Nanobody design against a TACK group transcriptional regulator

The target was a transcriptional regulator, or possibly one domain of it, from the TACK group of archaea. The site combined an N-terminal loop carrying Phe7 and Phe8 with a largely helical surface that included Ile76, Leu77, Phe80 and Phe81, bordered by acidic residues. Every structure and binding effect described here was predicted by computation, not measured.

Target sequence: MDKDLTFFDSKGKFKILRILLKENEINISALLKRTKISYKFVERYLTELEKEGLIRQKRFGKIRIISLEDNKVTRILRDFFTELEDVEEENYIKGYA

Starting nanobody: QVQLQESGGGLVQAGGSLRLSCAASGNISNIIAMGWYRQAPGKEREFVASIIGGDLTNYADSVKGRFTISRDNAKNTVYLQMNSLKPEDTAVYYCAVVALSTNSPRPLYLYWGQGTQVTVSS

The two are predicted to dock like this:
């Protein structure tokens, strides 16, 4: 409680956000497959990202689409995340930190 | 509220160096990323460099190898070390910060500094 976890301490949340920053949208099934994160944790991360203003969700019957919001924050984050390689992304939260 | 204070700009001859600072203060929690943009007269503002978390850095191609971004998390301050400066680096440099507000709800906000002038003479 006394120590703040940074936004990017969660490897799963970072993976989801990077996919959306690159591709703008993805359905829930594809997201689960690409991230290999359990449905429970993906739901938690999507809820957090939505509250933070970074994504929105649309439902079309049984299909759920996760989309990046188009706002000043996400445009800046796209610039900031451009050029990141997968290797550096995977090493970002190495060592439990 | 939230305040960003840039400093370190000025006039320098080509080949010289400057170090820019941007200190963030006020009702900011959980700074997730900090960066620098620049805008020359008659041009659009362009990305220069970013640091995500504590150490993930990204640079525009035009400054790679010459500029280094770094961050002091204890003081919520980001730095831009600019070496081998060229006249085309002349611009107003703006600090940008993405952070959670200390006020609820917790969306991420984007904050901009007032800008600091960098002028590189030939």
């Amino acid at each position: 409680m006394d120590k703040d976890l940074t936004f990017f301490d969660s490897k799963g949340k970072f993976k989801i956000l990077r996919i959306l920053l690159k591709e703008n949208e993805i359905n829930i099934s594809a997201l689960l497959k690409r991230t290999k994160i359990s449905y429970k944790f993906v739901e938690r991360y999507l809820t957090e990202l939505e509250k933070e203003g970074l994504i929105r969700q649309k439902r079309f019957g049984k299909i759920r689409i996760i989309s990046l919001e188009d706002n000043k924050v996400t445009r800046i984050l796209r610039d900031f995340f451009t050029e990141l390689e997968d290797v550096e992304e995977e090493n970002y939260i190495k060592g439990y930190a | 509220q939230v305040q960003l204070q840039e400093s370190g700009g000025g006039l320098v001859q080509a080949g010289g160096s400057l170090r820019l600072s941007c200190a963030a203060s006020g009702n900011i929690s959980n700074i997730i990323a900090m960066g620098w943009y620049r805008q020359a007269p008659g041009k659009e503002r362009e990305f220069v460099a970013s640091i995500i978390g504590g150490d993930l850095t990204n640079y525009a191609d035009s400054v790679k190898g010459r500029f280094t971004i770094s961050r002091d998390n204890a003081k919520n301050t980001v730095y831009l070390q600019m070496n081998s400066l060229k006249p085309e680096d002349t611009a107003v440099y703006y600090c940008a910060v993405v952070a959670l507000s200390t006020n609820s709800p917790r969306p991420l906000y984007l904050y901009w500094g007032q800008g600091t002038q960098v002028t590189v003479s030939s």

Numbering runs sequentially along each chain, without an antibody scheme. Changes were always in the binder, and the residues they touched belong to the target. Each candidate was built on and compared with the reference, the best design up to that point.

Candidate 1. The changes were methionine 34 to isoleucine in CDR1 and leucine 108 to tryptophan in CDR3. Met34 grazed target Phe80, while Leu108 lay against Phe7, Glu52 and Leu54 and made a backbone hydrogen bond with Glu52. With both introduced, binding was predicted to improve, and this became the reference. In a shifted pose, Ile34 met Phe7, Trp108 met Val73, and binder Ile28 and Asn30 formed backbone bonds with target Thr6. That pairing may explain the gain, though neither change was tested alone.

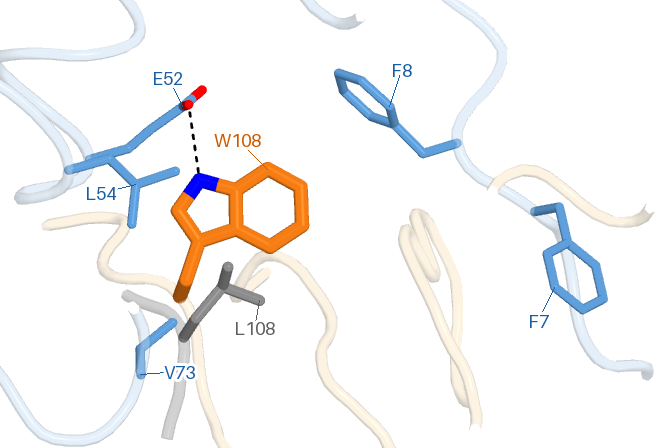
Leucine 108 to tryptophan near target Phe7, Glu52, Leu54 and Val73, with the old side chain gray, the new one orange and target residues blue. These views use one predicted model apiece and draw its polar contacts as dashes; some don't hold up in repeat predictions, and the text doesn't count them.

Candidate 2. In CDR3, valine 98 to isoleucine accompanied tryptophan 108 to glutamate. The old residues rested on target Leu77 and Val73, respectively. Versus the reference, modelled binding was far worse. Ile98 reached Ile76, Leu77 and Phe80, but Glu108 found no stable partner. A carboxylate may have been ill suited to a nonpolar patch beside target Glu52.

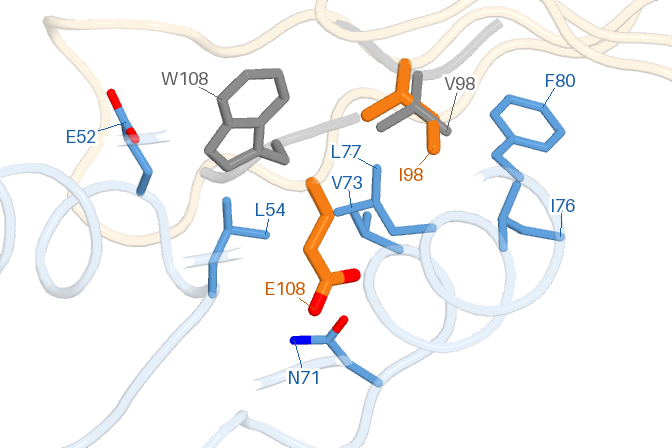
Valine 98 to isoleucine and tryptophan 108 to glutamate, with target Glu52, Val73, Ile76, Leu77 and Phe80.

Candidate 3. CDR2 received isoleucine 52 to arginine and leucine 56 to glycine. Ile52 sat against target Phe14 and Phe81, and Leu56 brushed Arg18, Glu88 and Tyr92. The pair appeared roughly neutral in the prediction and was not kept. Arg52 retained Phe81 but approached the like-charged Arg18, and Gly56 made no lasting contact. As the pose moved, new backbone bonding from binder Asn73 to target Leu5 perhaps offset lost bonds to Thr6.

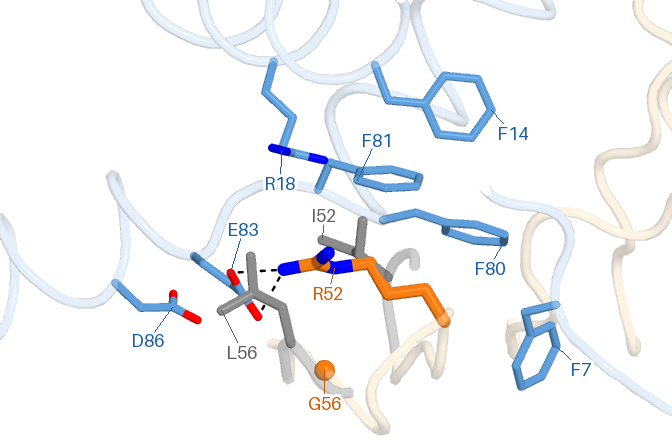
Isoleucine 52 to arginine and leucine 56 to glycine, with target Phe14, Arg18 and Phe81.

Candidate 4. Valine 98 to leucine and tryptophan 108 to leucine replaced the side chains touching target Leu77 and Val73. By the model's reckoning, this was a far weaker binder than the reference. It adopted a different pose, with Leu98 on Phe80 and Phe81 and Leu108 on Leu5, Ile76 and Leu77. Both remained hydrophobic, which suggests that shape mattered too.

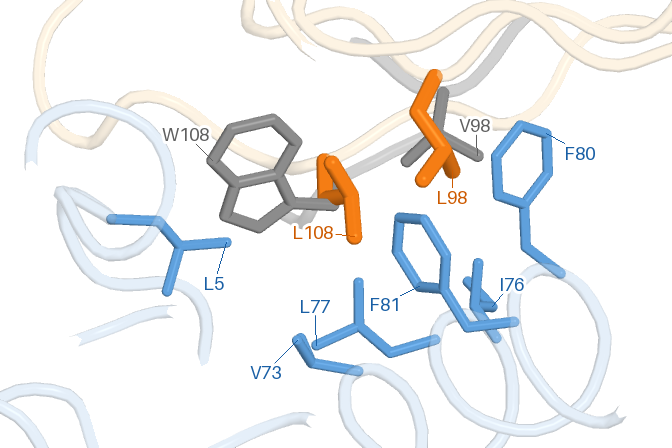
Tryptophan 108 to leucine and valine 98 to leucine, with the old binder overlaid on the new pose near target Leu5, Ile76, Leu77 and Phe80.

Candidate 5. Isoleucine 52 to threonine came with glycine 53 to valine. Ile52 contacted target Phe14 and Phe81, while Gly53 only skimmed Phe7 and Phe14. The computed verdict was weaker binding. Thr52 kept Phe81, and Val53 met Phe8 and Phe14. Since candidate 3 had tolerated losing Ile52, strain from replacing the flexible glycine was a plausible but unproven cause.

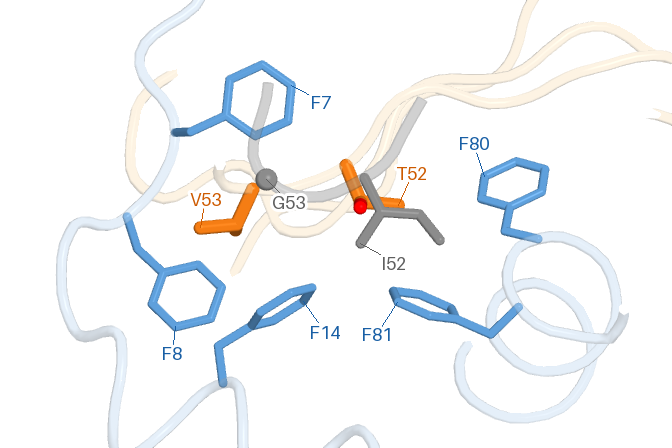
Isoleucine 52 to threonine and glycine 53 to valine, with target Phe8, Phe14 and Phe81.

Candidate 6. Serine 29 to arginine altered a CDR1 residue that grazed target Thr6, and tryptophan 108 to threonine altered the one on Val73. With these introduced, predicted binding stayed about the same, and the reference stood. Arg29 remained marginal, while Thr108 fitted against Glu52, Leu54 and Val73. A large ring was apparently not essential there.

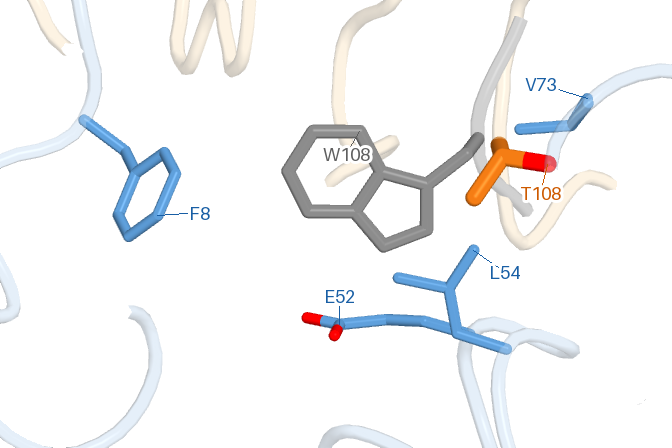
Tryptophan 108 to threonine, with target Glu52, Leu54 and Val73.

Candidate 7. Isoleucine 31 to leucine was paired with asparagine 58 to glutamate in CDR2. Ile31 lay along target Leu5, Thr6 and Phe7, with backbone bonds to Thr6 and Phe8. Asn58 hydrogen-bonded to the backbone of Phe80 and Thr82. Against the reference, this was predicted to bind far worse. No reliable pose emerged, so causes are speculative: Leu31 may have upset the backbone pairing, or target Glu83 may have repelled Glu58.

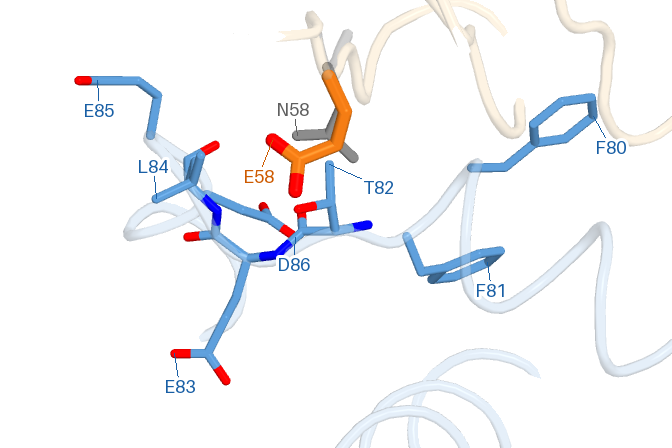
Asparagine 58 to glutamate, overlaid on the earlier pose near target Phe80, Thr82 and Glu83.

Candidate 8. Asparagine 58 to arginine and tryptophan 108 to leucine replaced the residues contacting the target's Phe80 and Thr82 backbone and its Val73. In the computation, they appeared to compromise binding severely. Arg58 lay on Phe80, Phe81 and Leu84 without a salt bridge, Leu108 touched Leu54 and Val73, and binder Phe47 left target Asp79. Placing a charge against nonpolar side chains may have been costly, although Leu108 could share the blame.

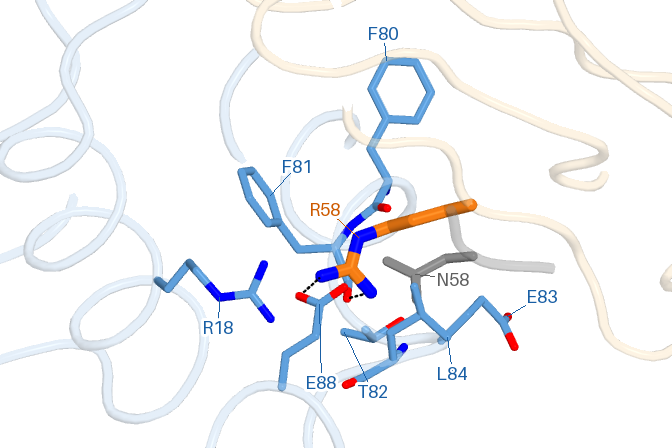
Asparagine 58 to arginine, with target Phe80, Phe81, Thr82 and Leu84.

Candidate 9. The sole change was glycine 35 to phenylalanine, at a CDR1 position in faint contact with target Phe80. The model rated this a far weaker binder than the reference and could not place it confidently. The added ring probably crowded the space that Phe80 occupied.

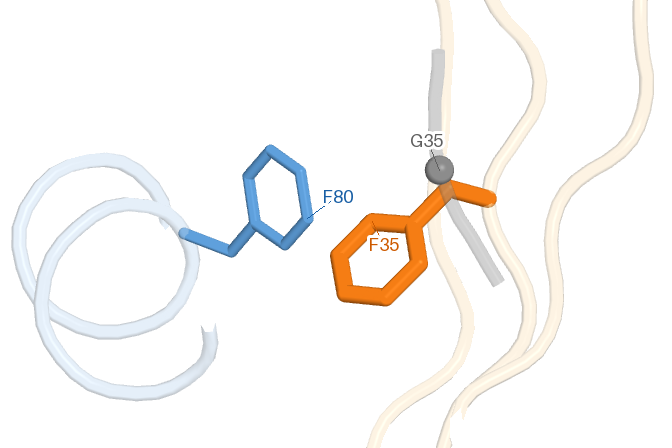
Glycine 35 to phenylalanine, with target Phe80.

Candidate 10. Isoleucine 32 to tryptophan changed a CDR1 side chain nestled among target Phe8, Leu17, Leu77 and Phe81. The predicted verdict was impaired binding. Trp32 touched Phe8 and Phe14 instead, and binder Ile28 and Asn30 lost their backbone bonds with Thr6. The indole seemed too large for this hydrophobic pocket.

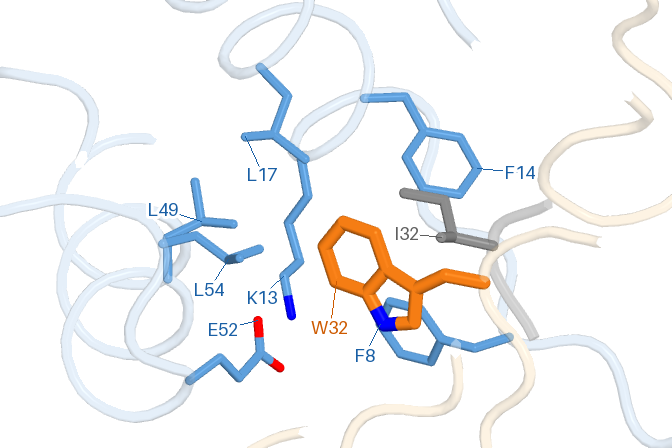
Isoleucine 32 to tryptophan, with target Phe8, Phe14 and Leu17.

Candidate 11. Asparagine 30 to serine accompanied asparagine 58 to arginine. The first had bonded backbone to backbone with target Thr6, and the second to the main chain of Phe80 and Thr82. With both in place, binding was expected to weaken. Ser30 merely brushed the N-terminal loop, binder Ile28 let go of it, and Arg58 met only Leu84. Lost hydrogen bonds at either position could account for the decline.

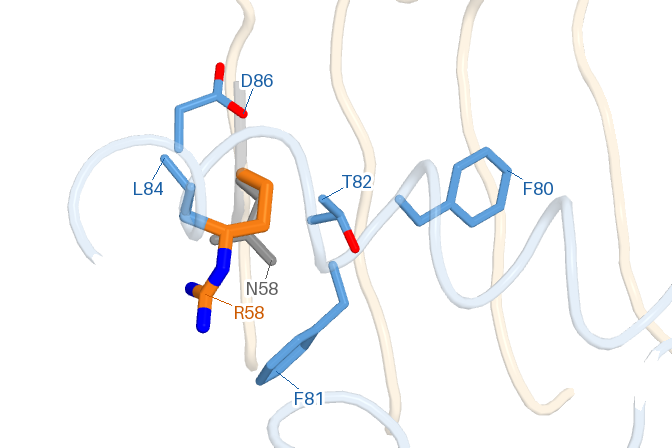
Asparagine 58 to arginine, with target Phe80, Thr82 and Leu84.

Candidate 12. The changes were asparagine 58 to valine and, in CDR3, proline 107 to glutamine. Asn58 held the backbone of target Phe80 and Thr82, while Pro107 scarcely reached Glu52. Versus the reference, predicted binding was better, and both were carried forward. Val58 settled against Glu83 and Leu84, and Gln107 hydrogen-bonded to the Lys51 backbone. The bonds from Asn58 were thus replaceable, perhaps by compact nonpolar packing, though either change could have driven the gain.

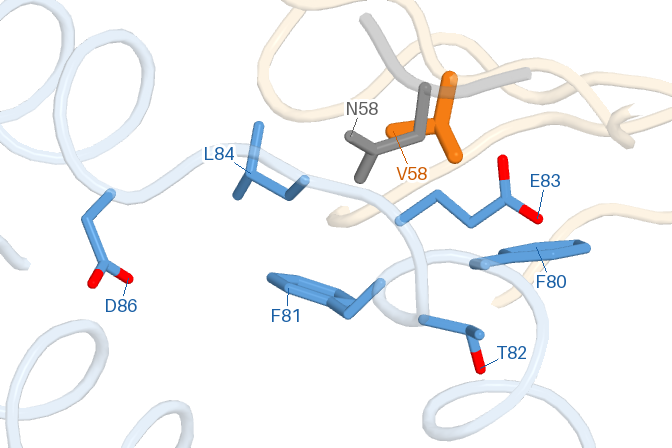
Asparagine 58 to valine, with target Phe80, Thr82, Glu83 and Leu84.

Candidate 13. Isoleucine 31 to leucine was combined with glycine 54 to aspartate in CDR2. Ile31 contacted target Leu5 and Phe7 and paired with the Thr6 and Phe8 backbone, whereas Gly54 grazed Phe7. The modelling indicated reduced binding. The pose slid, neither new residue held a contact, and binder residues 28 to 30 lost their hold on the N-terminal loop. Alongside candidate 7, this hinted that the β-branched Ile31 supported an extended, strand-like pairing.

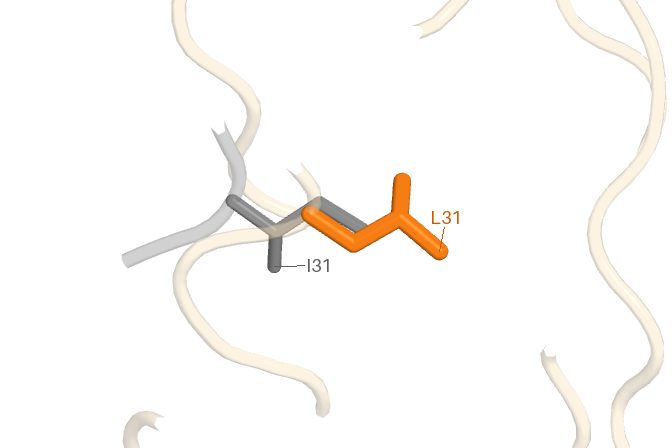
Isoleucine 31 to leucine, with the old binder overlaid on the new pose and no target residue near enough to draw.

Candidate 14. Alanine 33 to arginine in CDR1 came with leucine 110 to asparagine in CDR3. Ala33 rested on target Phe80, and Leu110 on Lys72 and Ile76. By the model's reckoning, the variant bound far more weakly, with no dependable pose. A long, charged side chain probably could not fit beside Phe80, although the polar Asn110 may have contributed.

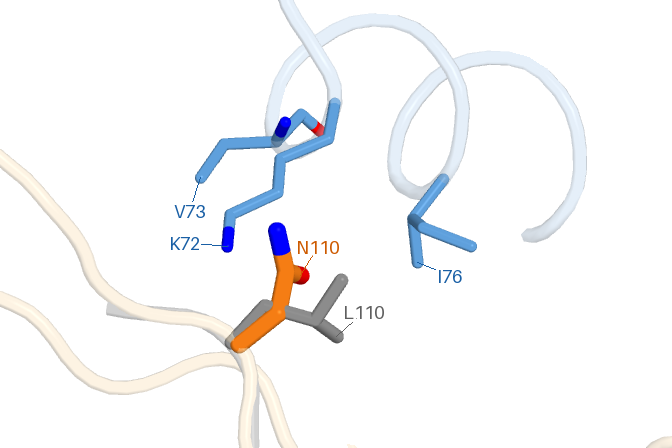
Leucine 110 to asparagine, overlaid on the earlier pose near target Lys72, Val73 and Ile76.

Candidate 15. Isoleucine 32 to phenylalanine was joined by leucine 100 to methionine in CDR3. Ile32 then touched target Phe8 and Phe81, and Leu100 touched Glu52. The computed verdict was improvement, making this the reference. Phe32 reached Leu17, Leu77 and Phe81, while Met100 stayed on Glu52. Elsewhere, binder Lys64 moved its salt bridge from target Glu83 to Glu85. The phenyl ring likely filled the pocket that tryptophan had fitted poorly, though its effect was not isolated.

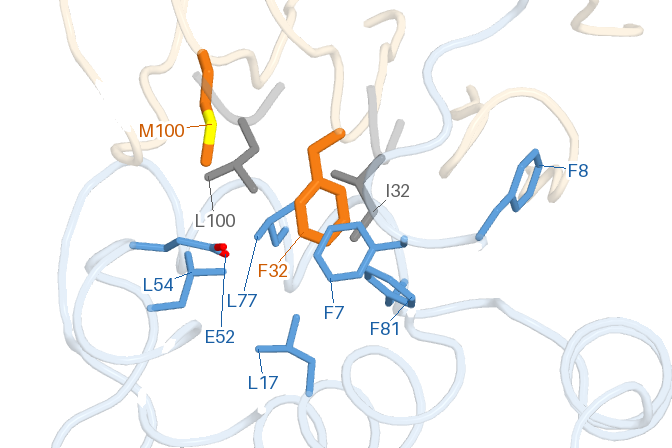
Isoleucine 32 to phenylalanine and leucine 100 to methionine, with target Leu17, Glu52, Leu77 and Phe81.

Candidate 16. Phenylalanine 32 to tyrosine added a hydroxyl to the ring lying among target Leu17, Leu77 and Phe81. With it introduced, binding was predicted to weaken greatly. Tyr32 gave up those partners for Phe14. The pocket presumably offered neither room nor a hydrogen-bond partner for the hydroxyl.

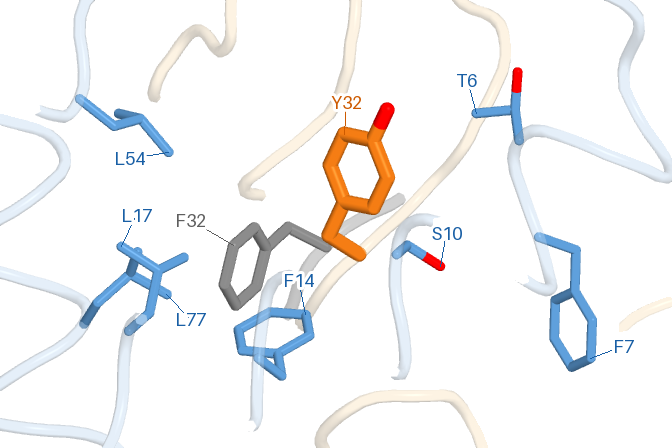
Phenylalanine 32 to tyrosine, with target Phe14, Leu17 and Leu77.

Candidate 17. Leucine 110 to alanine shortened the side chain on target Lys72 and Ile76. Versus the reference, modelled binding was better, and the change was kept. Ala110 touched only Lys72 and binder Tyr37 left Ile76, but binder Val98 gained Val73 and Ile76, and Trp108 regained Val73. Removing bulk seemingly let CDR3 sit closer to the helix.

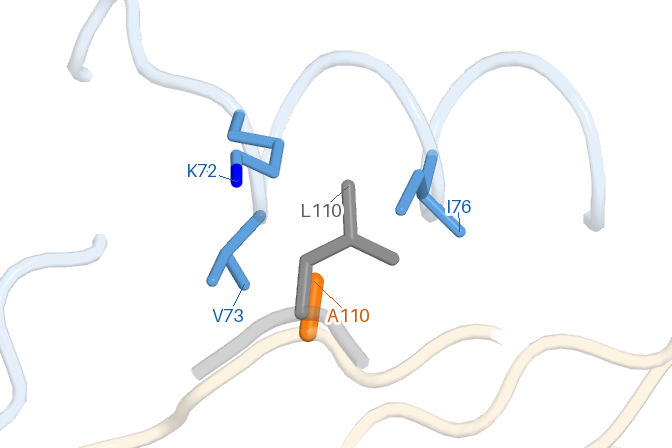
Leucine 110 to alanine, with target Lys72, Val73 and Ile76.

Candidate 17 was the best design overall, with a confidently modelled interface and far better predicted binding than the start. Its new residues were Phe32, Ile34, Val58, Met100, Gln107, Trp108 and Ala110.

Final nanobody: QVQLQESGGGLVQAGGSLRLSCAASGNISNIFAIGWYRQAPGKEREFVASIIGGDLTVYADSVKGRFTISRDNAKNTVYLQMNSLKPEDTAVYYCAVVAMSTNSPRQWYAYWGQGTQVTVSS

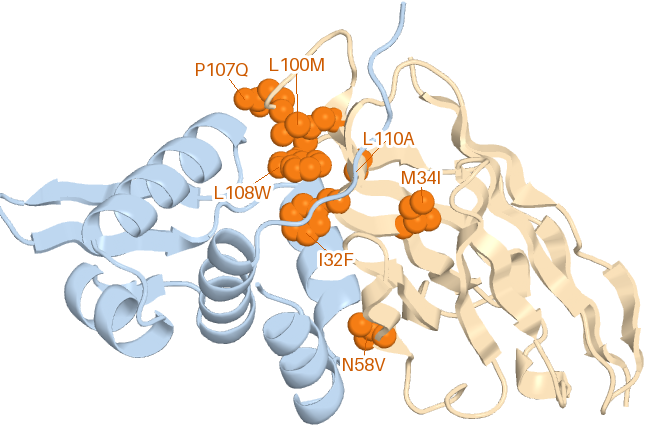
The whole final complex, with the target pale blue, the binder pale orange and side chains that differ from the start as orange spheres.

For this target, the predictions favored a closely fitted hydrophobic interface edged by hydrogen bonds. Binder CDR1 paired with the target backbone at Thr6 and Phe8, preferably with isoleucine at 31, and placed phenylalanine at 32 in the pocket of target Phe8, Leu17, Leu77 and Phe81. The small binder residues Ala33 and Gly35 left room for target Phe80, which also met binder Tyr37, Phe47 and Ser50. Along the target helix at Val73, Ile76 and Leu77, the favored CDR3 had valine at 98, alanine at 110 and tryptophan at 108, where threonine also seemed tolerable. At the edges, the best designs had a compact valine at 58 against target Leu84 and a glutamine at 107 bonded to the Lys51 backbone.

The clearest things to avoid in the predictions, each tested alone, were tyrosine or tryptophan at binder position 32 and phenylalanine at 35. Paired changes argued less firmly against leucine at 31, charge at 33 or 58, replacing Val98 or the glycines at 53 and 54, and glutamate or leucine at 108.